The target was a CatB-related O-acetyltransferase from Negativicutes.

Target sequence: MNNYISENDREIIIGNDVWIGAGCIIFEGVTIGDGAVVAAGSVITKDVPPYAVIGGVNRILKYRFSKDIIEKLLKIQWWNWDDEKIRENVVLMQDVEAFIAKNYNE

Starting nanobody, numbered sequentially along its chain: QVQLVESGGGLVQPRGSLRLSCAASGFTSSTLEISWYRQAPGKEREMVSTINIDSGETNYSDSVKGRFTISRDNAKNTVYLHMNSLKPEDTAVYYCNALSIDEFPWGQGTQVTVSS

This is the structural model for those sequences.
């Protein structure tokens, strides 16, 4: 019996702040980037960029935020904060521009 | 839950035209894409056409490019598939699908039969 052959072909890597809808099929070796959303019933055979909303068979349907906002969120990496800091900011996270204005320093 | 009803199928002669309708009970604010699929007897369901709700971008399978057009009437919450230059190979049950983050409901399907 042959296993699928490459060093990383069998591993699925799922980033932080990812949502995966019901009934999805995600192939071995795929990386789903931070902040991505995989719509219900999707078949994902290629890597998903950060903050992309993807559906169907590998179709990027939109991005959650502008390119500038995405770059800042990837530098902030709020998912690495301790629980208290996350809790203090959770309401503000509903307003991404205000969240970035408060927490982005470079 | 969104309910989808396809209509407009029927018997048609080759090189004829049909317009299929996909009516929703109400597209939700989370609807990302509306698609038409078809399934011929003994074959897998295949994508025919898609329309992205936000951008309006449309896509077509190679087998229908130049012959079929997908369109949307926002006032009626209805998506259409305008089928021209029909061929016997287009004979299938046609389904619409509404893709969202958390669900992807299908309609019951409408039969299209292109006589030989």
């Amino acid at each position: 019996m042959n296993n699928y052959i490459s060093e990383n072909d069998r591993e699925i890597i799922i980033g932080n702040d990812v949502w995966i809808g019901a009934g999805c099929i995600i192939f071995e070796g795929v990386t789903i980037g931070d902040g991505a959303v995989v719509a219900a019933g999707s078949v994902i055979t290629k890597d998903v960029p950060p903050y992309a909303v993807i559906g169907g068979v590998n179709r990027i349907l939109k991005y959650r935020f502008s390119k500038d906002i995405i770059e800042k969120l990837l530098k902030i990496q709020w998912w690495n904060w301790d629980d208290e800091k996350i809790r203090e900011n959770v309401v503000l996270m509903q307003d991404v521009e205000a969240f970035i204005a408060k927490n982005y320093n470079e | 839950q969104v309910q989808l009803v396809e209509s407009g199928g029927g018997l048609v002669q080759p090189r004829g035209s049909l317009r299929l309708s996909c009516a929703a009970s109400g597209f939700t604010s989370s609807t990302l894409e509306i698609s038409w699929y078809r399934q011929a007897p003994g074959k897998e369901r295949e994508m025919v056409s898609t329309i992205n709700i936000d951008s309006g971008e449309t896509n077509y399978s190679d087998s229908v490019k130049g012959r079929f057009t997908i369109s949307r009437d926002n006032a009626k919450n209805t998506v259409y598939l305008h089928m021209n230059s029909l061929k016997p190979e287009d004979t299938a049950v046609y389904y619409c699908n509404a893709l969202s983050i958390d669900e992807f409901p299908w309609g019951q399907g409408t039969q299209v039969t292109v006589s030989s």

Nothing was measured in a lab: every structure and outcome here was a computed prediction.

## N52→F

In the binder's CDR2, N52 hydrogen-bonded to the backbone of target L61. The N52→F variant was predicted to underperform the starting design. It had no reliable pose, so the cause was uncertain, though the ring may have been too bulky. The starting sequence remained the working design.

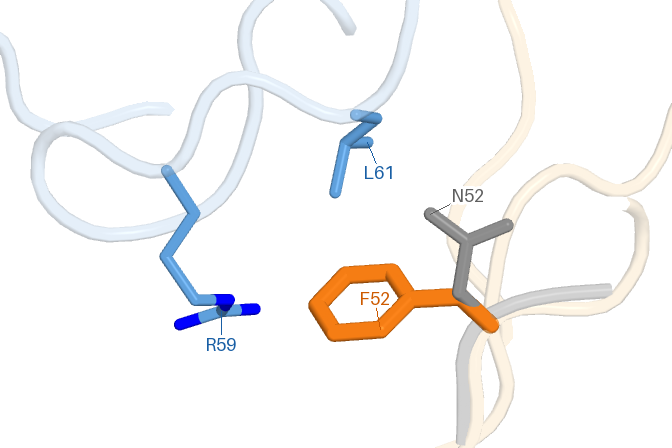
N52→F, overlaid on the earlier pose near target R59 and L61, with the old side chain gray, the new one orange and target residues blue. Throughout, dashed lines are the polar contacts of just the one model drawn; a bond that most other predictions lack is treated as absent in the text.

## D102→L

D102, in CDR3, only grazed target A40. In the prediction, the D102→L variant engaged the target less strongly than the working design did. No dependable pose emerged to explain why, and aspartate stayed.

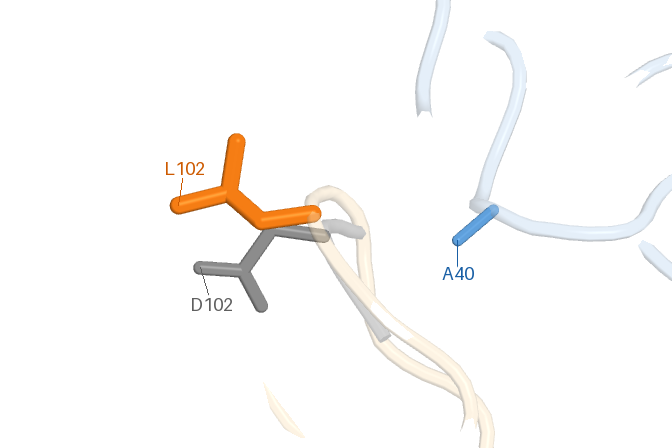
D102→L beside target A40.

## D102→Y and E103→D

This variant paired D102→Y with E103→D, changing neighbors that both just brushed target A40. Predicted binding moved upward, and the pair entered the working design.

Y102 packed against target W19, while D103 still only brushed A40. Elsewhere, binder D54 lost its salt bridge to target K62, and binder L99 left target A39. The meeting of two aromatic rings may have outweighed those losses, but this variant alone could not separate the swaps.

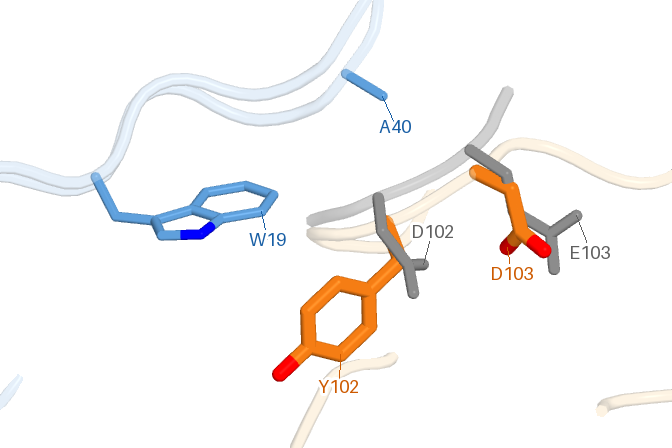
D102→Y and E103→D with target W19 and A40.

## D103→V

D103→V put a branched hydrophobic side chain in place of the acid at the edge of target A40. The modelled interface bound far worse, and the swap was dropped. The variant could not be placed with confidence, and aspartate's faint contact did not explain so large an effect.

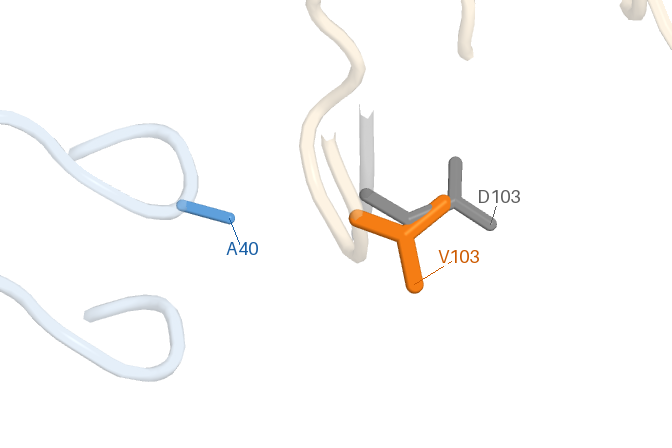
D103→V next to target A40.

## D54→P

D54, in CDR2, now rested against target K62. The prediction for D54→P suggested much poorer binding, so D54 was kept. Proline still touched K62, but it removed a negative charge near that lysine and may also have constrained the loop.

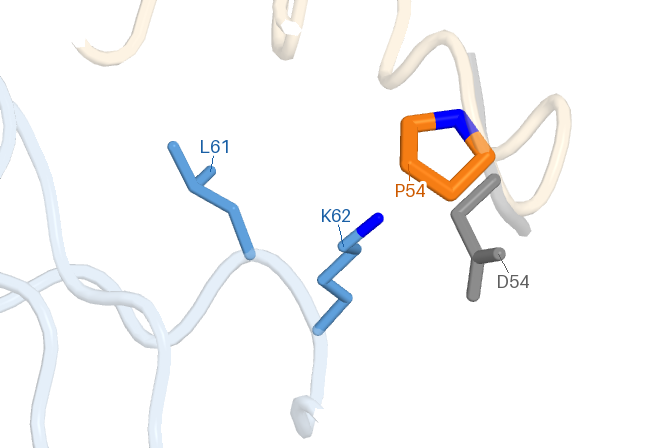
D54→P with target L61 and K62.

## T31→I

T31, in CDR1, had no consistent contact with the target. Adding T31→I was expected to make binding tighter, and it was carried forward.

Isoleucine made no lasting contact either, although binder L99 gained packing against target L61. The benefit may have been indirect, perhaps through a change in how the loops sat.

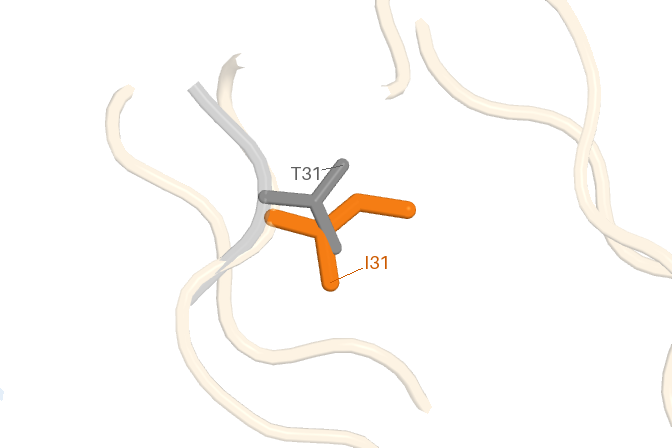
T31→I, with no target residue close enough to draw.

## L32→N and E33→Q

In CDR1, L32 lay against target V53, L61 and K62, while E33 formed a salt bridge with target R59. With L32→N and E33→Q, predicted binding fell far short of the working design, and neither swap was kept.

No trustworthy pose was found. The pair removed both a hydrophobic side chain and a charge, and either loss could have been responsible.

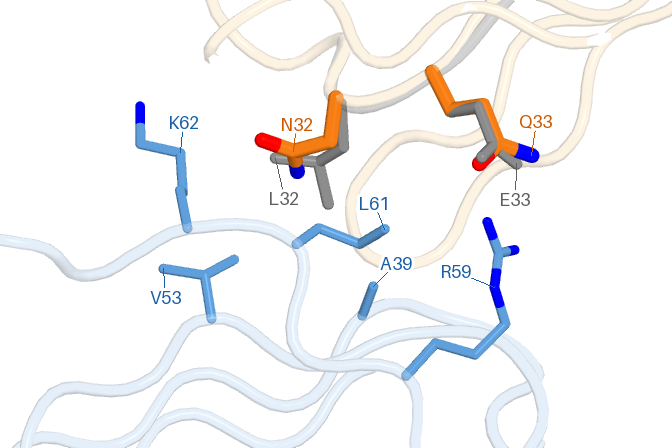
L32→N and E33→Q, overlaid on the earlier pose near target V53, R59, L61 and K62.

## S100→W

At this stage, S100 in CDR3 only skimmed target A39 and A40. The S100→W variant was predicted to engage the target much less strongly and was set aside. Its placement was uncertain, but tryptophan plausibly needed more room than this part of the loop offered.

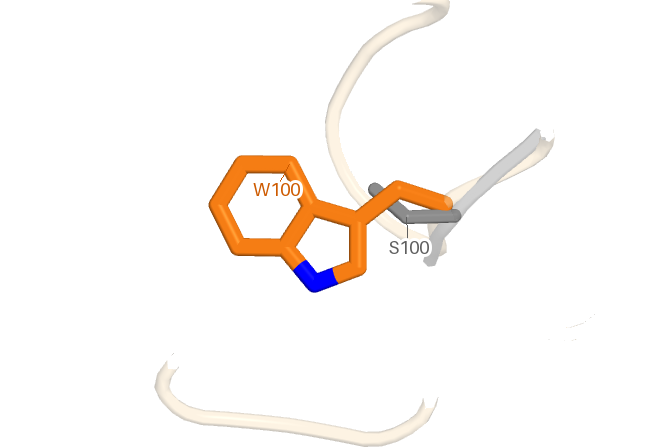
S100→W, overlaid on the earlier pose, with no target residue near enough to show.

## N52→I

N52→I replaced the asparagine that hydrogen-bonded to the backbone of target L61. Computed binding showed no clear movement, so N52 stayed.

Isoleucine packed against L61 instead. Hydrophobic contact apparently could stand in for the hydrogen bond, given a side chain more compact than phenylalanine.

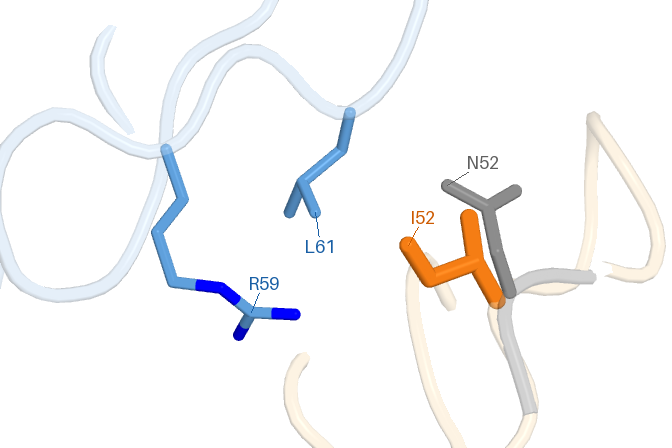
N52→I with target R59 and L61.

## Y102→D

Y102→D restored the original aspartate where tyrosine had been leaning on target W19. The resulting interface was predicted to bind worse, and Y102 was retained.

D102 made only glancing contact with target W19 and A40. Binder S100 gained a backbone hydrogen bond to A40, while binder L32 lost touch with target K62. Because D103 was unchanged, this variant isolated a benefit from tyrosine, probably its broad ring against W19.

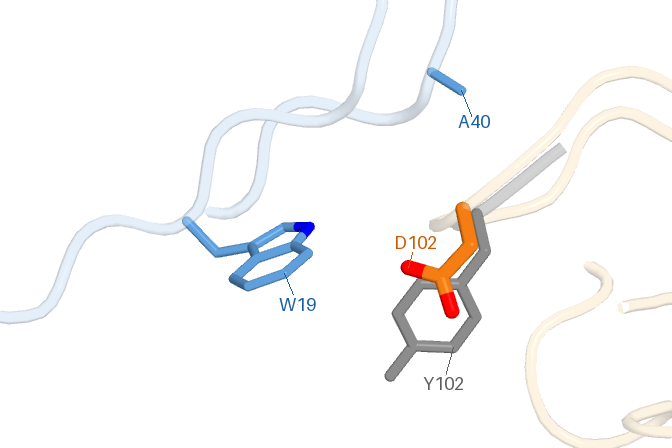
Y102→D with target W19 and A40.

## L32→M and N52→D

Binder L32 touched target V53, L61 and K62, and binder N52 bonded to the backbone of that same L61. Modelling L32→M with N52→D suggested far poorer binding, and both were discarded.

There was no convincing pose to inspect. Flexible methionine may have fitted less snugly, or aspartate's charge may have been unwelcome beside L61, but their effects could not be told apart.

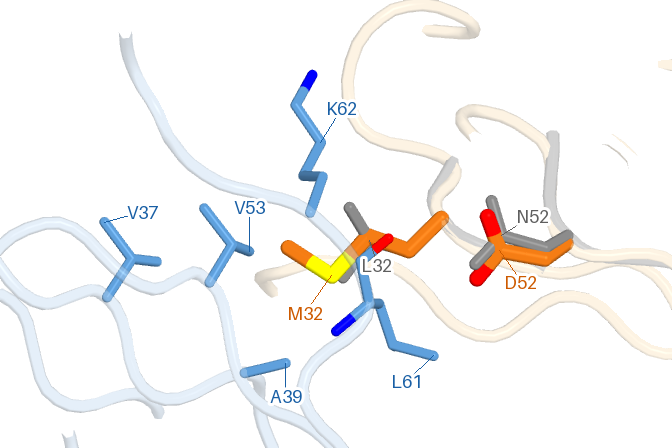
L32→M and N52→D, overlaid on the earlier pose near target V53, L61 and K62.

## D54→Y

Binder D54 still sat against target K62. Introducing D54→Y was expected to weaken binding greatly, so the working design stood.

Tyrosine kept the contact with K62, though binder L32 lost its own. Proline and tyrosine had now both touched this lysine and fared badly, which suggested that aspartate's charge mattered even without a salt bridge.

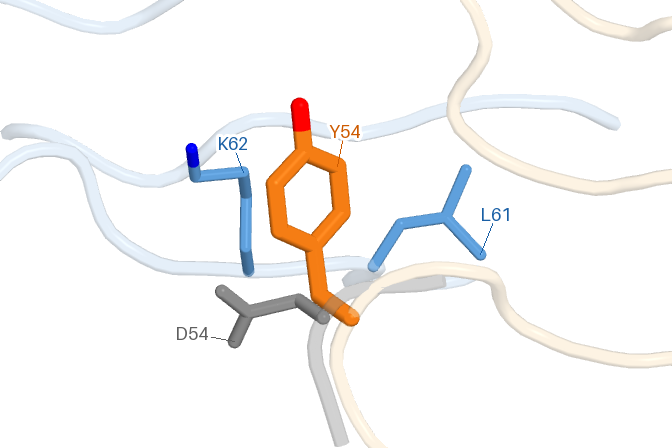
D54→Y with target L61 and K62.

## L32→F

L32→F enlarged the residue nestled against target V53, L61 and K62. The variant underperformed the working design by a wide margin in predicted binding, and leucine stayed.

F32 touched target A39, V53 and L61, but not K62. The binder also regained the D54 salt bridge to K62, L99 packing on A39 and the S100 backbone hydrogen bond to A40. These added contacts did not explain the decline; perhaps the rigid ring suited the patch less well than leucine did.

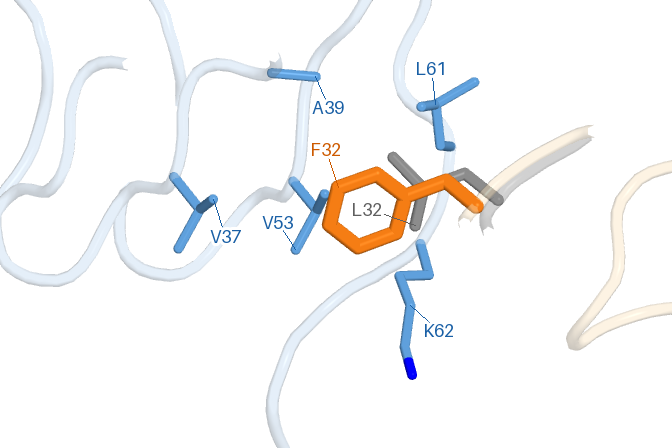
L32→F among target V37, A39, V53, L61 and K62.

## S100→D

Binder S100 lightly touched target A39 and A40. As modelled, the S100→D variant engaged the target about as strongly as the working design, which kept its serine. Aspartate made the same faint contacts. Set beside the tryptophan result, this suggested that size mattered more than charge here.

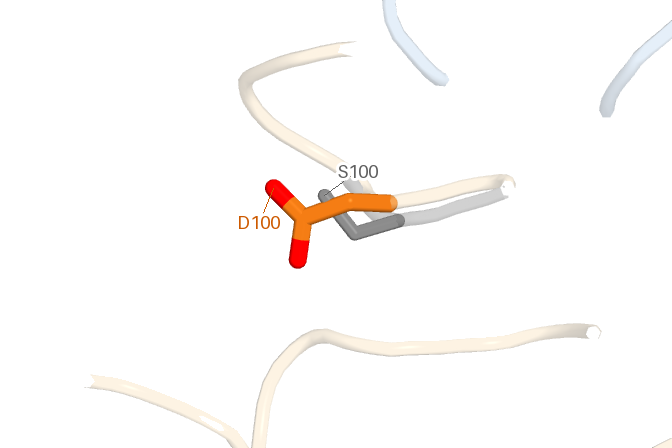
S100→D, with no target residue within drawing range.

## D103→Y

D103→Y placed an aromatic ring where aspartate had scarcely reached target A40. Predicted binding went sharply downward, and the swap was left behind.

Tyrosine made similarly little contact with A40, and binder L32 came away from target K62. With valine also disfavored, a small or acidic side chain may have helped support the loop, though the direct contacts offered no explanation.

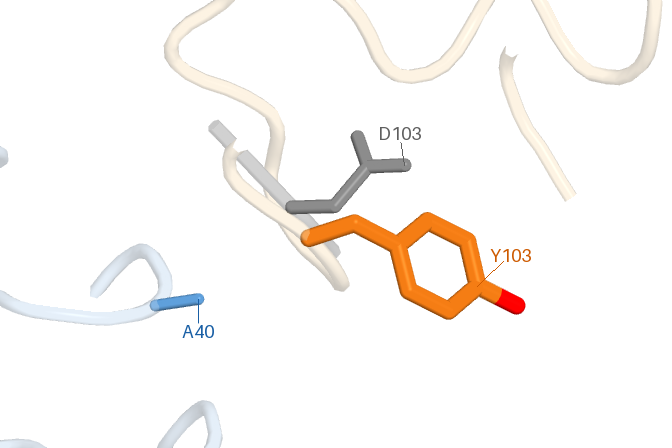
D103→Y beside target A40.

## I101→L

I101, in CDR3, packed against target V37 and shared a backbone hydrogen bond with target A40. With I101→L, the computed interface bound about the same, so isoleucine remained.

Leucine preserved the hydrogen bond but packed against target W19 instead of V37, while binder L32 lost contact with target K62. One hydrophobic contact seemed to substitute for another.

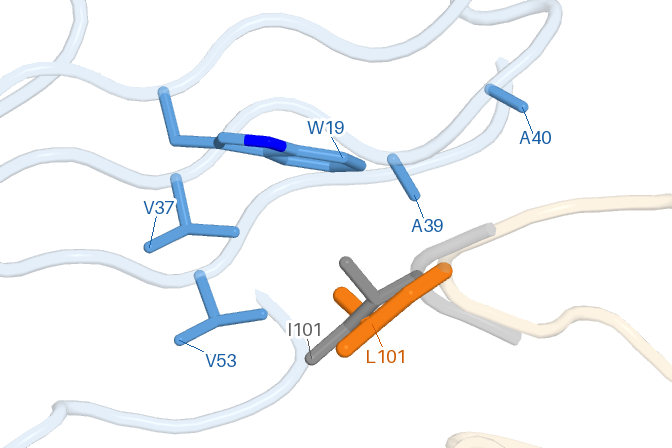
I101→L with target W19, V37, A39, A40 and V53.

## L99→I

L99, in CDR3, lay against target G55 and L61. The calculation for L99→I suggested better binding, and the swap joined the working design.

I99 kept only the G55 contact. Binder S100 gained a backbone hydrogen bond to target A40, and binder L32 lost its contact with target K62. Isoleucine branches closer to the backbone, which may have favored an extended shape along A40. The hydrogen bond alone was an unlikely explanation, since it had also appeared in weaker-ranked variants.

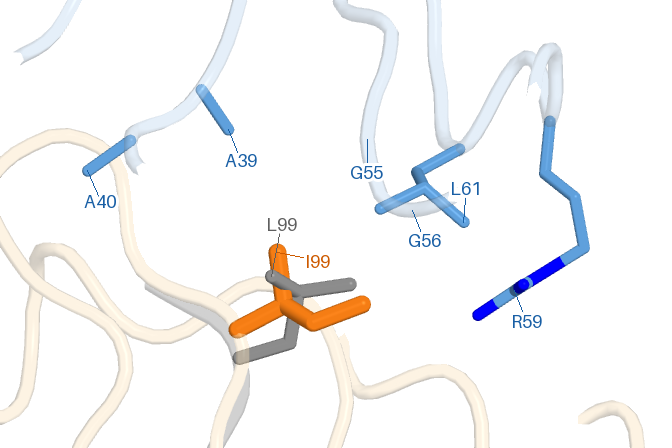
L99→I with target A39, A40, G55 and L61.

## What the predictions favored

The best design carried T31→I, L99→I, D102→Y and E103→D. It was predicted to bind far better than the start, with moderate confidence in its modelled interface.

Final sequence: QVQLVESGGGLVQPRGSLRLSCAASGFTSSILEISWYRQAPGKEREMVSTINIDSGETNYSDSVKGRFTISRDNAKNTVYLHMNSLKPEDTAVYYCNAISIYDFPWGQGTQVTVSS

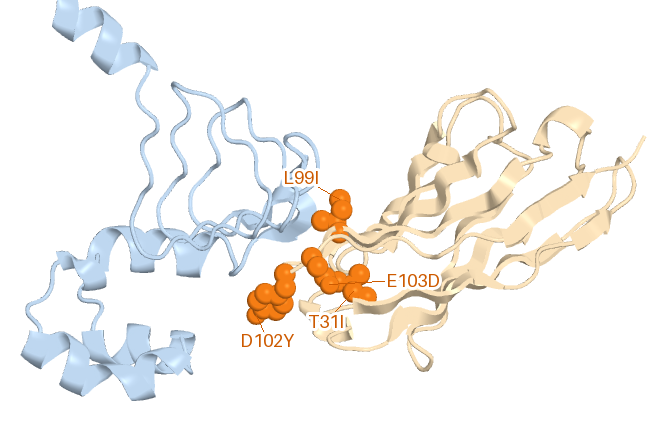
The final complex, with the target pale blue, the binder pale orange and the changed side chains as orange spheres.

In CDR3, the predictions favored backbone hydrogen bonds flanked by hydrophobic packing. Binder S100 and I101 bonded to the backbone of target A40. Around them, I99 met target G55, I101 met W19 and V37, Y102 met W19, and the untested F104 met A40 and G41. Isoleucine was preferred at 99 and tyrosine at 102, while 100 accepted serine or aspartate and 101 accepted isoleucine or leucine.

In the other loops, they favored leucine at 32 against target V53 and L61, asparagine or isoleucine at 52 beside L61, and aspartate at 54 near K62. Binder E33 kept its salt bridge to target R59, though it was never changed alone. I31 and D103 were also preferred, despite little or no direct contact.

The predictions argued against aromatic bulk at binder positions 32, 52 and 100, leucine at 102, and giving up the aspartate at 54 or 103 for a hydrophobic or aromatic side chain.